The target is a HicB-like antitoxin domain from a bacterium, possibly one domain of a longer protein. Antitoxins of this family typically neutralise a partner toxin, HicA. The binder is a nanobody, a single antibody domain that reaches its target mainly through three loops, CDR1, CDR2 and CDR3.

Target sequence: MNYLVIIEKVGKDYSAYLPDVPGCLAKGRTKEETLKNIKLSFNVHVQVLEEDGIQLPKPKTEAKYISV
Starting nanobody: QVQLVESGGGLVQAEGSLRLSCLVSGDYADFGIMGWYRQAPGKQREFVARIYSGGLTKYADSVRGRFTISKDNSKKTLYLQMGSLQPEDTAVYYCRLYAIENYWGQGTQVTVSS

Folding the sequences together gives this model.
Amino acid sequence: MNYLVIIEKVGKDYSAYLPDVPGCLAKGRTKEETLKNIKLSFNVHVQVLEEDGIQLPKPKTEAKYISV
Amino acid sequence: QVQLVESGGGLVQAEGSLRLSCLVSGDYADFGIMGWYRQAPGKQREFVARIYSGGLTKYADSVRGRFTISKDNSKKTLYLQMGSLQPEDTAVYYCRLYAIENYWGQGTQVTVSS
Repeated sequence: MNYLVIIEKVGKDYSAYLPDVPGCLAKGRTKEETLKNIKLSFNVHVQVLEEDGIQLPKPKTEAKYISV
Repeated sequence: QVQLVESGGGLVQAEGSLRLSCLVSGDYADFGIMGWYRQAPGKQREFVARIYSGGLTKYADSVRGRFTISKDNSKKTLYLQMGSLQPEDTAVYYCRLYAIENYWGQGTQVTVSS
């Protein structure tokens, strides 16, 4: 199962979030660190959702580039 | 980093109400998942309520219908509105932020007298 990750440069750092998992956020000093951290944040979300008996949201967001 | 500070505890008569607050300090733009726990003397800390970033809530059976969890992102504050309080609700109440690290407040005492 694959979730889209949005990574943005914020000053010298990076932030990331999952559009399909609200509140699943991370920061890092590099893209690589930020991707590691978003995966850890996702694991926390999954654990809490399982404790609550709530189904994990299905991935539904896509990203596309267009030629202009 | 993130710090959590609870307030609003105190002494209240049975059937009374209290509103707890948890101020979140740090560089989070969104709180993610947050919750309230409580610990009565001689007992293990127990789950009370949880709120997700999208507003979905979960309650322990013992407080369902009496307590309401909410948040105000602009004030960086988590709330617990407690109604119909009973002596068994007496405990230290802790707020929690679910992150890669566990963040807990230091707690606020709620005492419900009969």

Residues are numbered sequentially along each chain, not by an antibody scheme. Every structure and binding outcome below is a model prediction, not an experimental finding.

The site on the target combines a strand residue, K27, with a helical surface running from N37 to D52 and a loop residue, I54. It offers a positive charge at K27, a greasy patch around V48, and two acids, E51 and D52. In the starting nanobody, D27 of CDR1 pairs with the target's K27, while I33 lies against H45 and V48. In CDR2, R50 forms salt bridges with E51 and D52, Y52 spans V48 to I54 and hydrogen-bonds to D52, and K58 also contacts D52. In CDR3, Y98 meets V48 and I100 sits against N37, L40 and S41.

**Mutant 1: Y52->L/S53->K**

These neighbouring CDR2 substitutions make the nanobody less likely to bind, by the model, so the starting design remains the best design so far. Y52 originally covers the target's V48, L49, D52 and I54 and hydrogen-bonds to D52; S53 touches P22. The mutant's placement is too uncertain for new contacts to be read. Leucine cannot replace the tyrosine's hydrogen bonds, which may contribute, but the two changes cannot be separated.

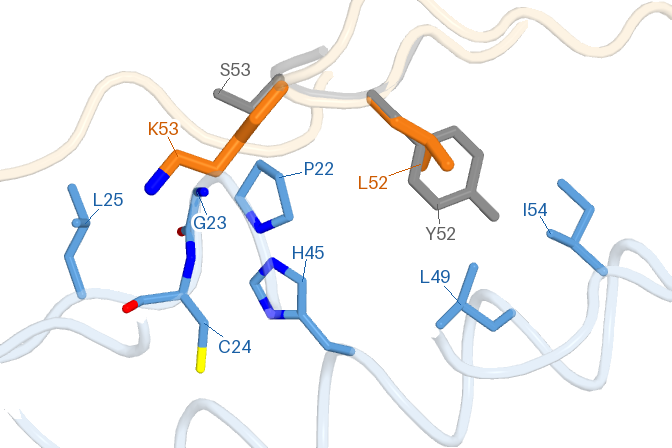
Y52->L/S53->K laid onto the earlier design's pose, with old side chains gray, new ones orange, and target residues including P22, L49 and I54 blue. Only one of the repeated predictions is pictured each time, with dashes for its possible hydrogen bonds; the discussion ignores those that don't recur across predictions.

**Mutant 2: Y52->S**

Serine alone at position 52 is predicted to be damaging, and the starting design is kept. The tyrosine it replaces combines a broad aromatic contact with hydrogen bonds to D52 and to the backbone of V48. Again, the model gives no dependable placement. Serine is polar but small, so the likely cost is the lost aromatic surface.

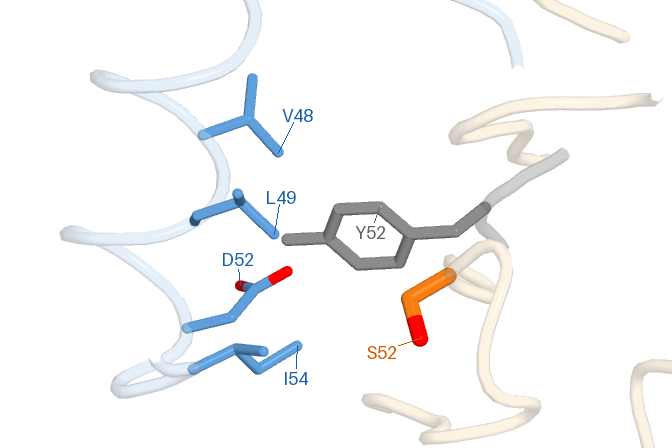
Y52->S beside target residues V48, L49, D52 and I54.

**Mutant 3: G32->A**

This CDR1 substitution, which adds a single methyl group, is less likely to bind, by the model, and is not carried forward. G32 makes only a marginal contact with the target's G23, and A32 makes no lasting one. Elsewhere, the D27 salt bridge to K27 disappears, as do the contacts of S53 with P22 and L56 with I54. The contacts show these losses without explaining how so small a change causes them.

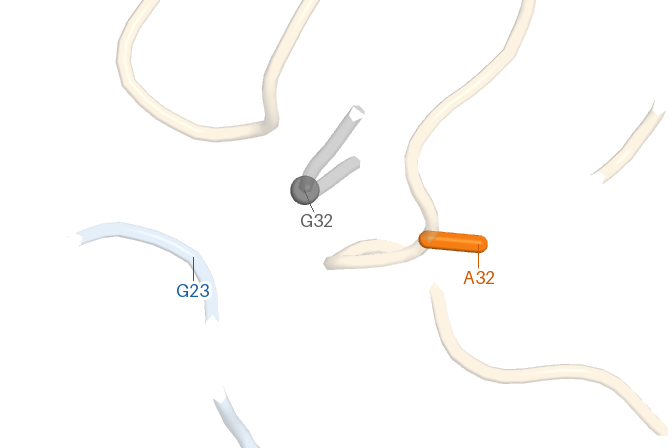
G32->A beside target residue G23.

**Mutant 4: A99->Y**

In CDR3, tyrosine in place of alanine is predicted to be advantageous, and A99->Y enters the best design so far. A99 only grazes the target's V44. Y99 lies against A26 and its side chain hydrogen-bonds to the backbone of K27, while neighbouring Y98 gains contact with V44. S53 and L56 lose their contacts with P22 and I54. The larger, partly polar side chain probably gains more at the strand than is given up there.

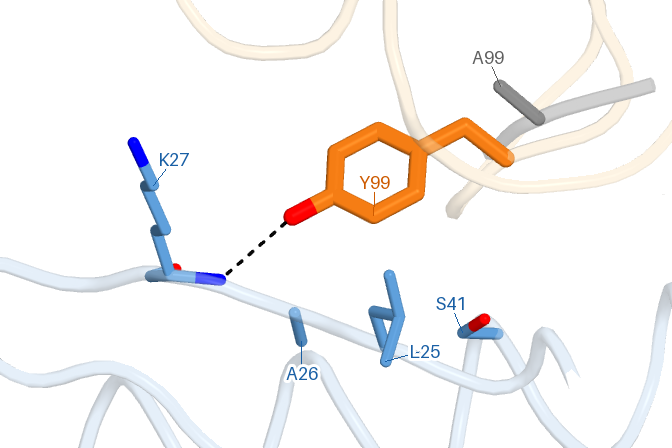
A99->Y beside target residues L25, A26, K27 and S41.

**Mutant 5: F31->V**

Exchanging this CDR1 phenylalanine for valine makes the nanobody more likely to bind, by the model; F31->V joins A99->Y. F31 makes only slight contact with the target's L25, whereas V31 rests on K27. Nearby, D30 forms a salt bridge with K27, and S53 gains contact with G23. A plausible reading is that the smaller nonpolar residue fits closer to the strand and leaves room for the favourable charge pairing.

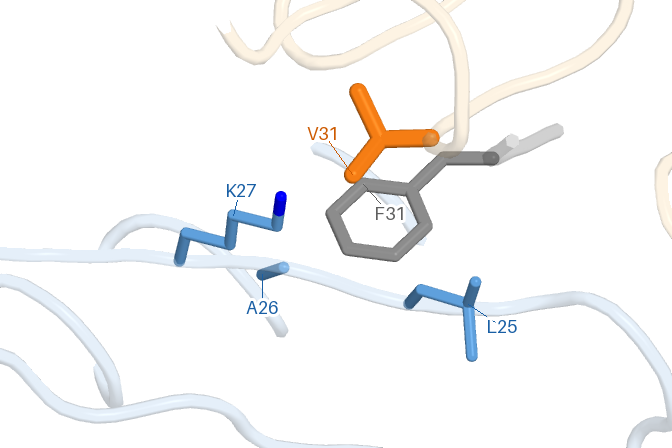
F31->V beside target residues L25, A26 and K27.

**Mutant 6: A29->F/S53->P**

This pair, one substitution in CDR1 and one in CDR2, is predicted to be advantageous, and both are carried forward. Position 29 has no lasting target contact before or after. S53 gives up a side-chain hydrogen bond to the backbone of G23, but P53 still touches G23 and adds L25. The D27 salt bridge to K27 returns, and V31 reaches A26. Proline's nonpolar surface may suit L25, though the benefit cannot be assigned to either substitution alone.

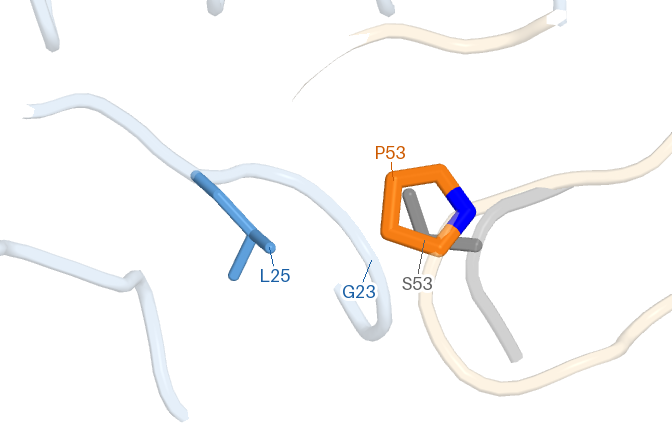
S53->P beside target residues G23 and L25.

**Mutant 7: I33->Y**

Tyrosine at this CDR1 position is far less likely to bind, by the model, and I33 stays. The contacts do not explain the drop: Y33 still meets the target's H45 and V48, as I33 does, and even adds a hydrogen bond to H45. Extra bulk may carry a cost that the contacts do not show.

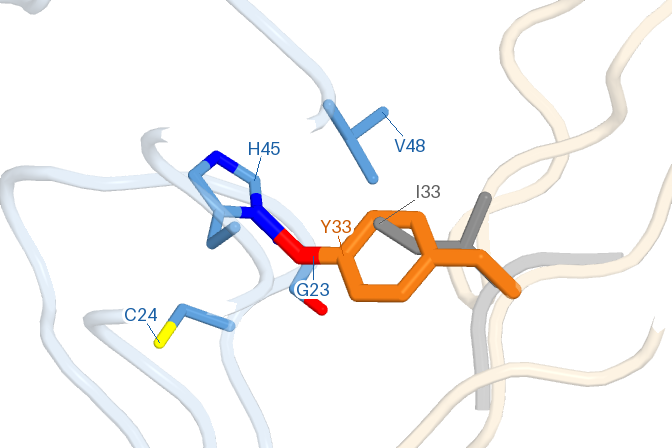
I33->Y beside target residues G23, C24, H45 and V48.

**Mutant 8: V31->M/K58->Y**

Together, these CDR1 and CDR2 substitutions are predicted to be strongly damaging, and neither is kept. M31 retains V31's contacts with L25, A26 and K27, but neighbouring D30 loses its salt bridge to K27. Y58 still touches D52 without K58's hydrogen bond to that residue's backbone. Removing lysine's positive charge beside an acid is a likely cost, although the pair leaves the shares unresolved.

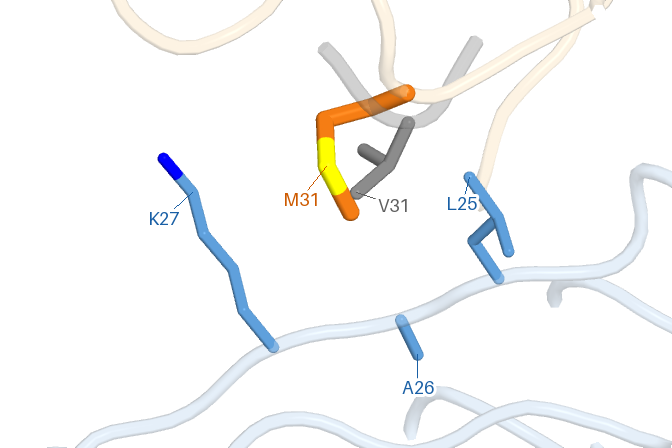
V31->M beside target residues L25, A26 and K27.

**Mutant 9: Y52->N/P53->F**

This CDR2 pair is far less likely to bind, by the model, and the best design so far is unchanged. Y52 now covers H45, V48, L49 and D52, with a hydrogen bond to D52; N52 has no lasting target contact. F53 keeps L25 but loses G23. The D27 salt bridge to K27 also goes, while N102 gains a hydrogen bond to the target's Q47. Asparagine's small side chain probably cannot replace the tyrosine's reach, but the effect of F53 is not isolated.

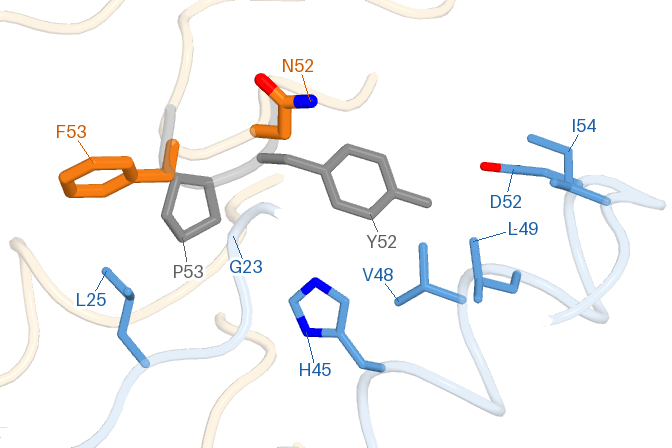
Y52->N/P53->F beside target residues including L25, H45, V48 and D52.

**Mutant 10: Y28->K/R50->K**

Lysine at both positions, one in CDR1 and one in CDR2, is predicted to be strongly damaging; Y28 and R50 remain. R50 holds both E51 and D52 through salt bridges, whereas K50 holds only D52. Y28 merely brushes the target's K27, and K28 does not touch it. D27 loses its salt bridge to K27 as well. A second positive charge near K27 may be unfavourable, but the two substitutions cannot be weighed separately.

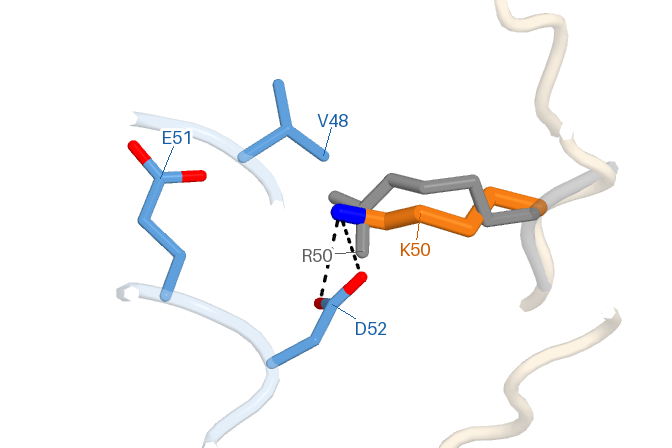
R50->K beside target residues V48, E51 and D52.

**Mutant 11: Y52->E**

Glutamate at position 52 of CDR2 makes the nanobody far less likely to bind, by the model, so Y52 is retained. The tyrosine's contacts with H45, V48, L49 and D52 vanish, and E52 instead meets P22 and G23. New contacts from I33, F47 and K58 do not rescue the result. Glutamate brings a negative charge to a region containing the target's acids, so repulsion from D52 is a reasonable inference.

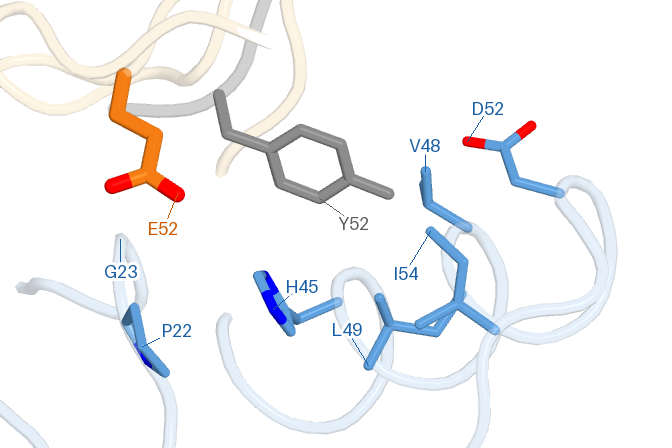
Y52->E beside target residues including P22, G23, V48 and D52.

**Mutant 12: V31->F/K58->A**

Restoring phenylalanine in CDR1 while shortening K58 in CDR2 is predicted to be damaging, and neither change is adopted. F31 keeps V31's contacts with L25, A26 and K27, yet D30 loses its salt bridge to K27. A58 still touches D52 but lacks lysine's hydrogen bond. Y52, L56 and I100 each gain a contact. The lost charge interactions may outweigh those gains, with the blame undivided.

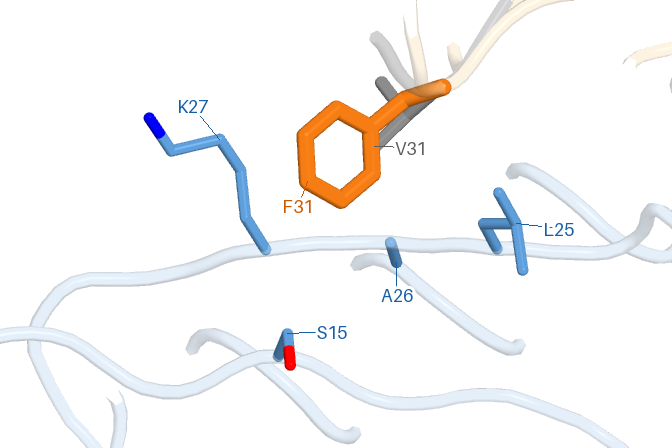
V31->F beside target residues S15, L25, A26 and K27.

**Mutant 13: Y98->V**

Valine at this CDR3 position is predicted to be tolerated, leaving binding about as likely as before; Y98 is kept. Y98 lies against the target's V44 and V48, while V98 only skims V44. Y28 gains contact with K27 as D30 loses its own. The near-equal result suggests that the tyrosine's ring is not essential here, perhaps because valine is also nonpolar.

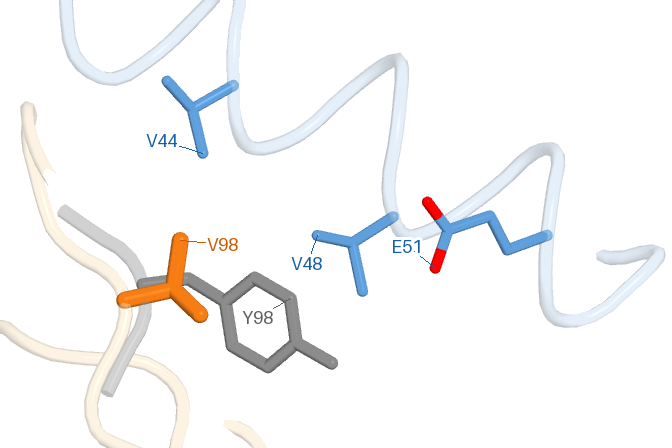
Y98->V beside target residues V44, V48 and E51.

**Mutant 14: V31->N**

Asparagine in CDR1 is far less likely to bind, by the model, and V31 stays. V31 touches L25, A26 and K27; N31 keeps only L25. Both D27 and D30 also lose their salt bridges to K27. A polar side chain is probably a poor substitute for valine against this partly greasy strand.

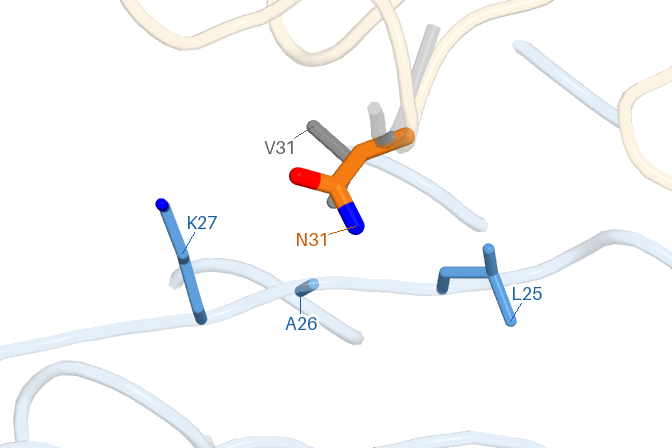
V31->N beside target residues L25, A26 and K27.

**Mutant 15: P53->S/Y99->A**

Returning these CDR2 and CDR3 positions to their starting residues is predicted to be strongly damaging, so P53 and Y99 remain. S53 barely reaches G23, where P53 also touches L25. A99 loses Y99's firm contacts with A26 and S41 and its hydrogen bond to the backbone of K27. Lost side-chain surface is a likely factor, but the pair does not show which reversal matters more.

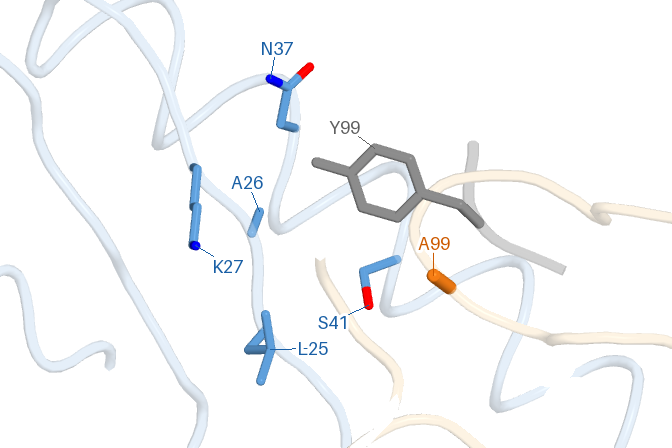
Y99->A beside target residues L25, A26, K27, N37 and S41.

**Mutant 16: Y52->W/L56->A**

With both CDR2 substitutions, the nanobody is far less likely to bind, by the model, and neither is accepted. W52 retains only V48 from Y52's set of contacts and loses the hydrogen bond to D52. L56 makes marginal contact with I54; A56 makes none. R50 and K58 also lose contacts with D52. Tryptophan is aromatic but lacks tyrosine's hydroxyl, which may matter beside the acid, though L56->A could contribute.

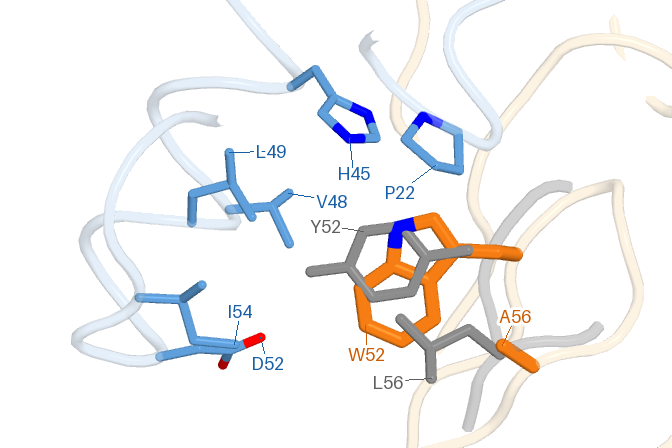
Y52->W/L56->A beside target residues including H45, V48, D52 and I54.

**The final design and what the target wants**

The best design overall carries A29->F, F31->V, S53->P and A99->Y, and is predicted to be far more likely to bind than the starting nanobody.

Final nanobody: QVQLVESGGGLVQAEGSLRLSCLVSGDYFDVGIMGWYRQAPGKQREFVARIYPGGLTKYADSVRGRFTISKDNSKKTLYLQMGSLQPEDTAVYYCRLYYIENYWGQGTQVTVSS

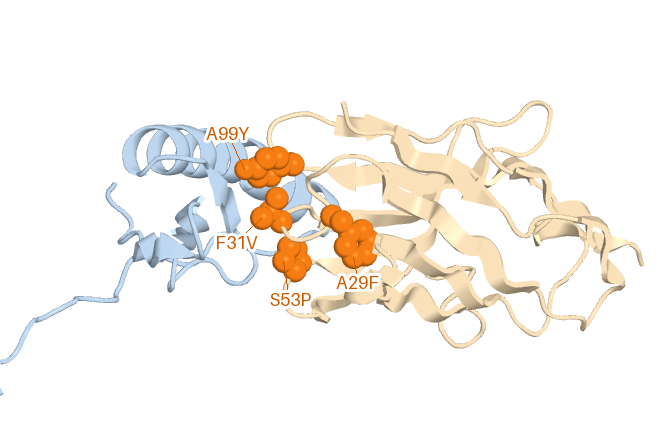
The whole final complex, with the target pale blue, the nanobody pale orange, and side chains that differ from the start shown as orange spheres.

The predictions favor a binder that matches charge at both ends of the site. Toward the target's K27, they favor acids such as D27 and D30, although neither is substituted directly. Toward E51 and D52, they favor the positive charges of R50 and K58; replacements at both positions fare worse, but always alongside another substitution.

Between these ends, position 52 favors tyrosine, which offers both an aromatic surface and a hydrogen bond to D52. Serine and glutamate fail there on their own, and leucine, asparagine and tryptophan fail in pairs. Position 31 favors compact, nonpolar valine: asparagine is strongly damaging alone, while methionine and phenylalanine do worse alongside changes at K58. Position 99 favors tyrosine against A26 and K27. Proline at 53 appears only in a favorable pair, so its own value is less certain.

The model advises against tyrosine at I33 and even a methyl group at G32, for reasons the contacts leave open. Position 98 is more forgiving, accepting valine in place of tyrosine. Above all, the predictions caution against small or acidic replacements for Y52 and a polar one for V31.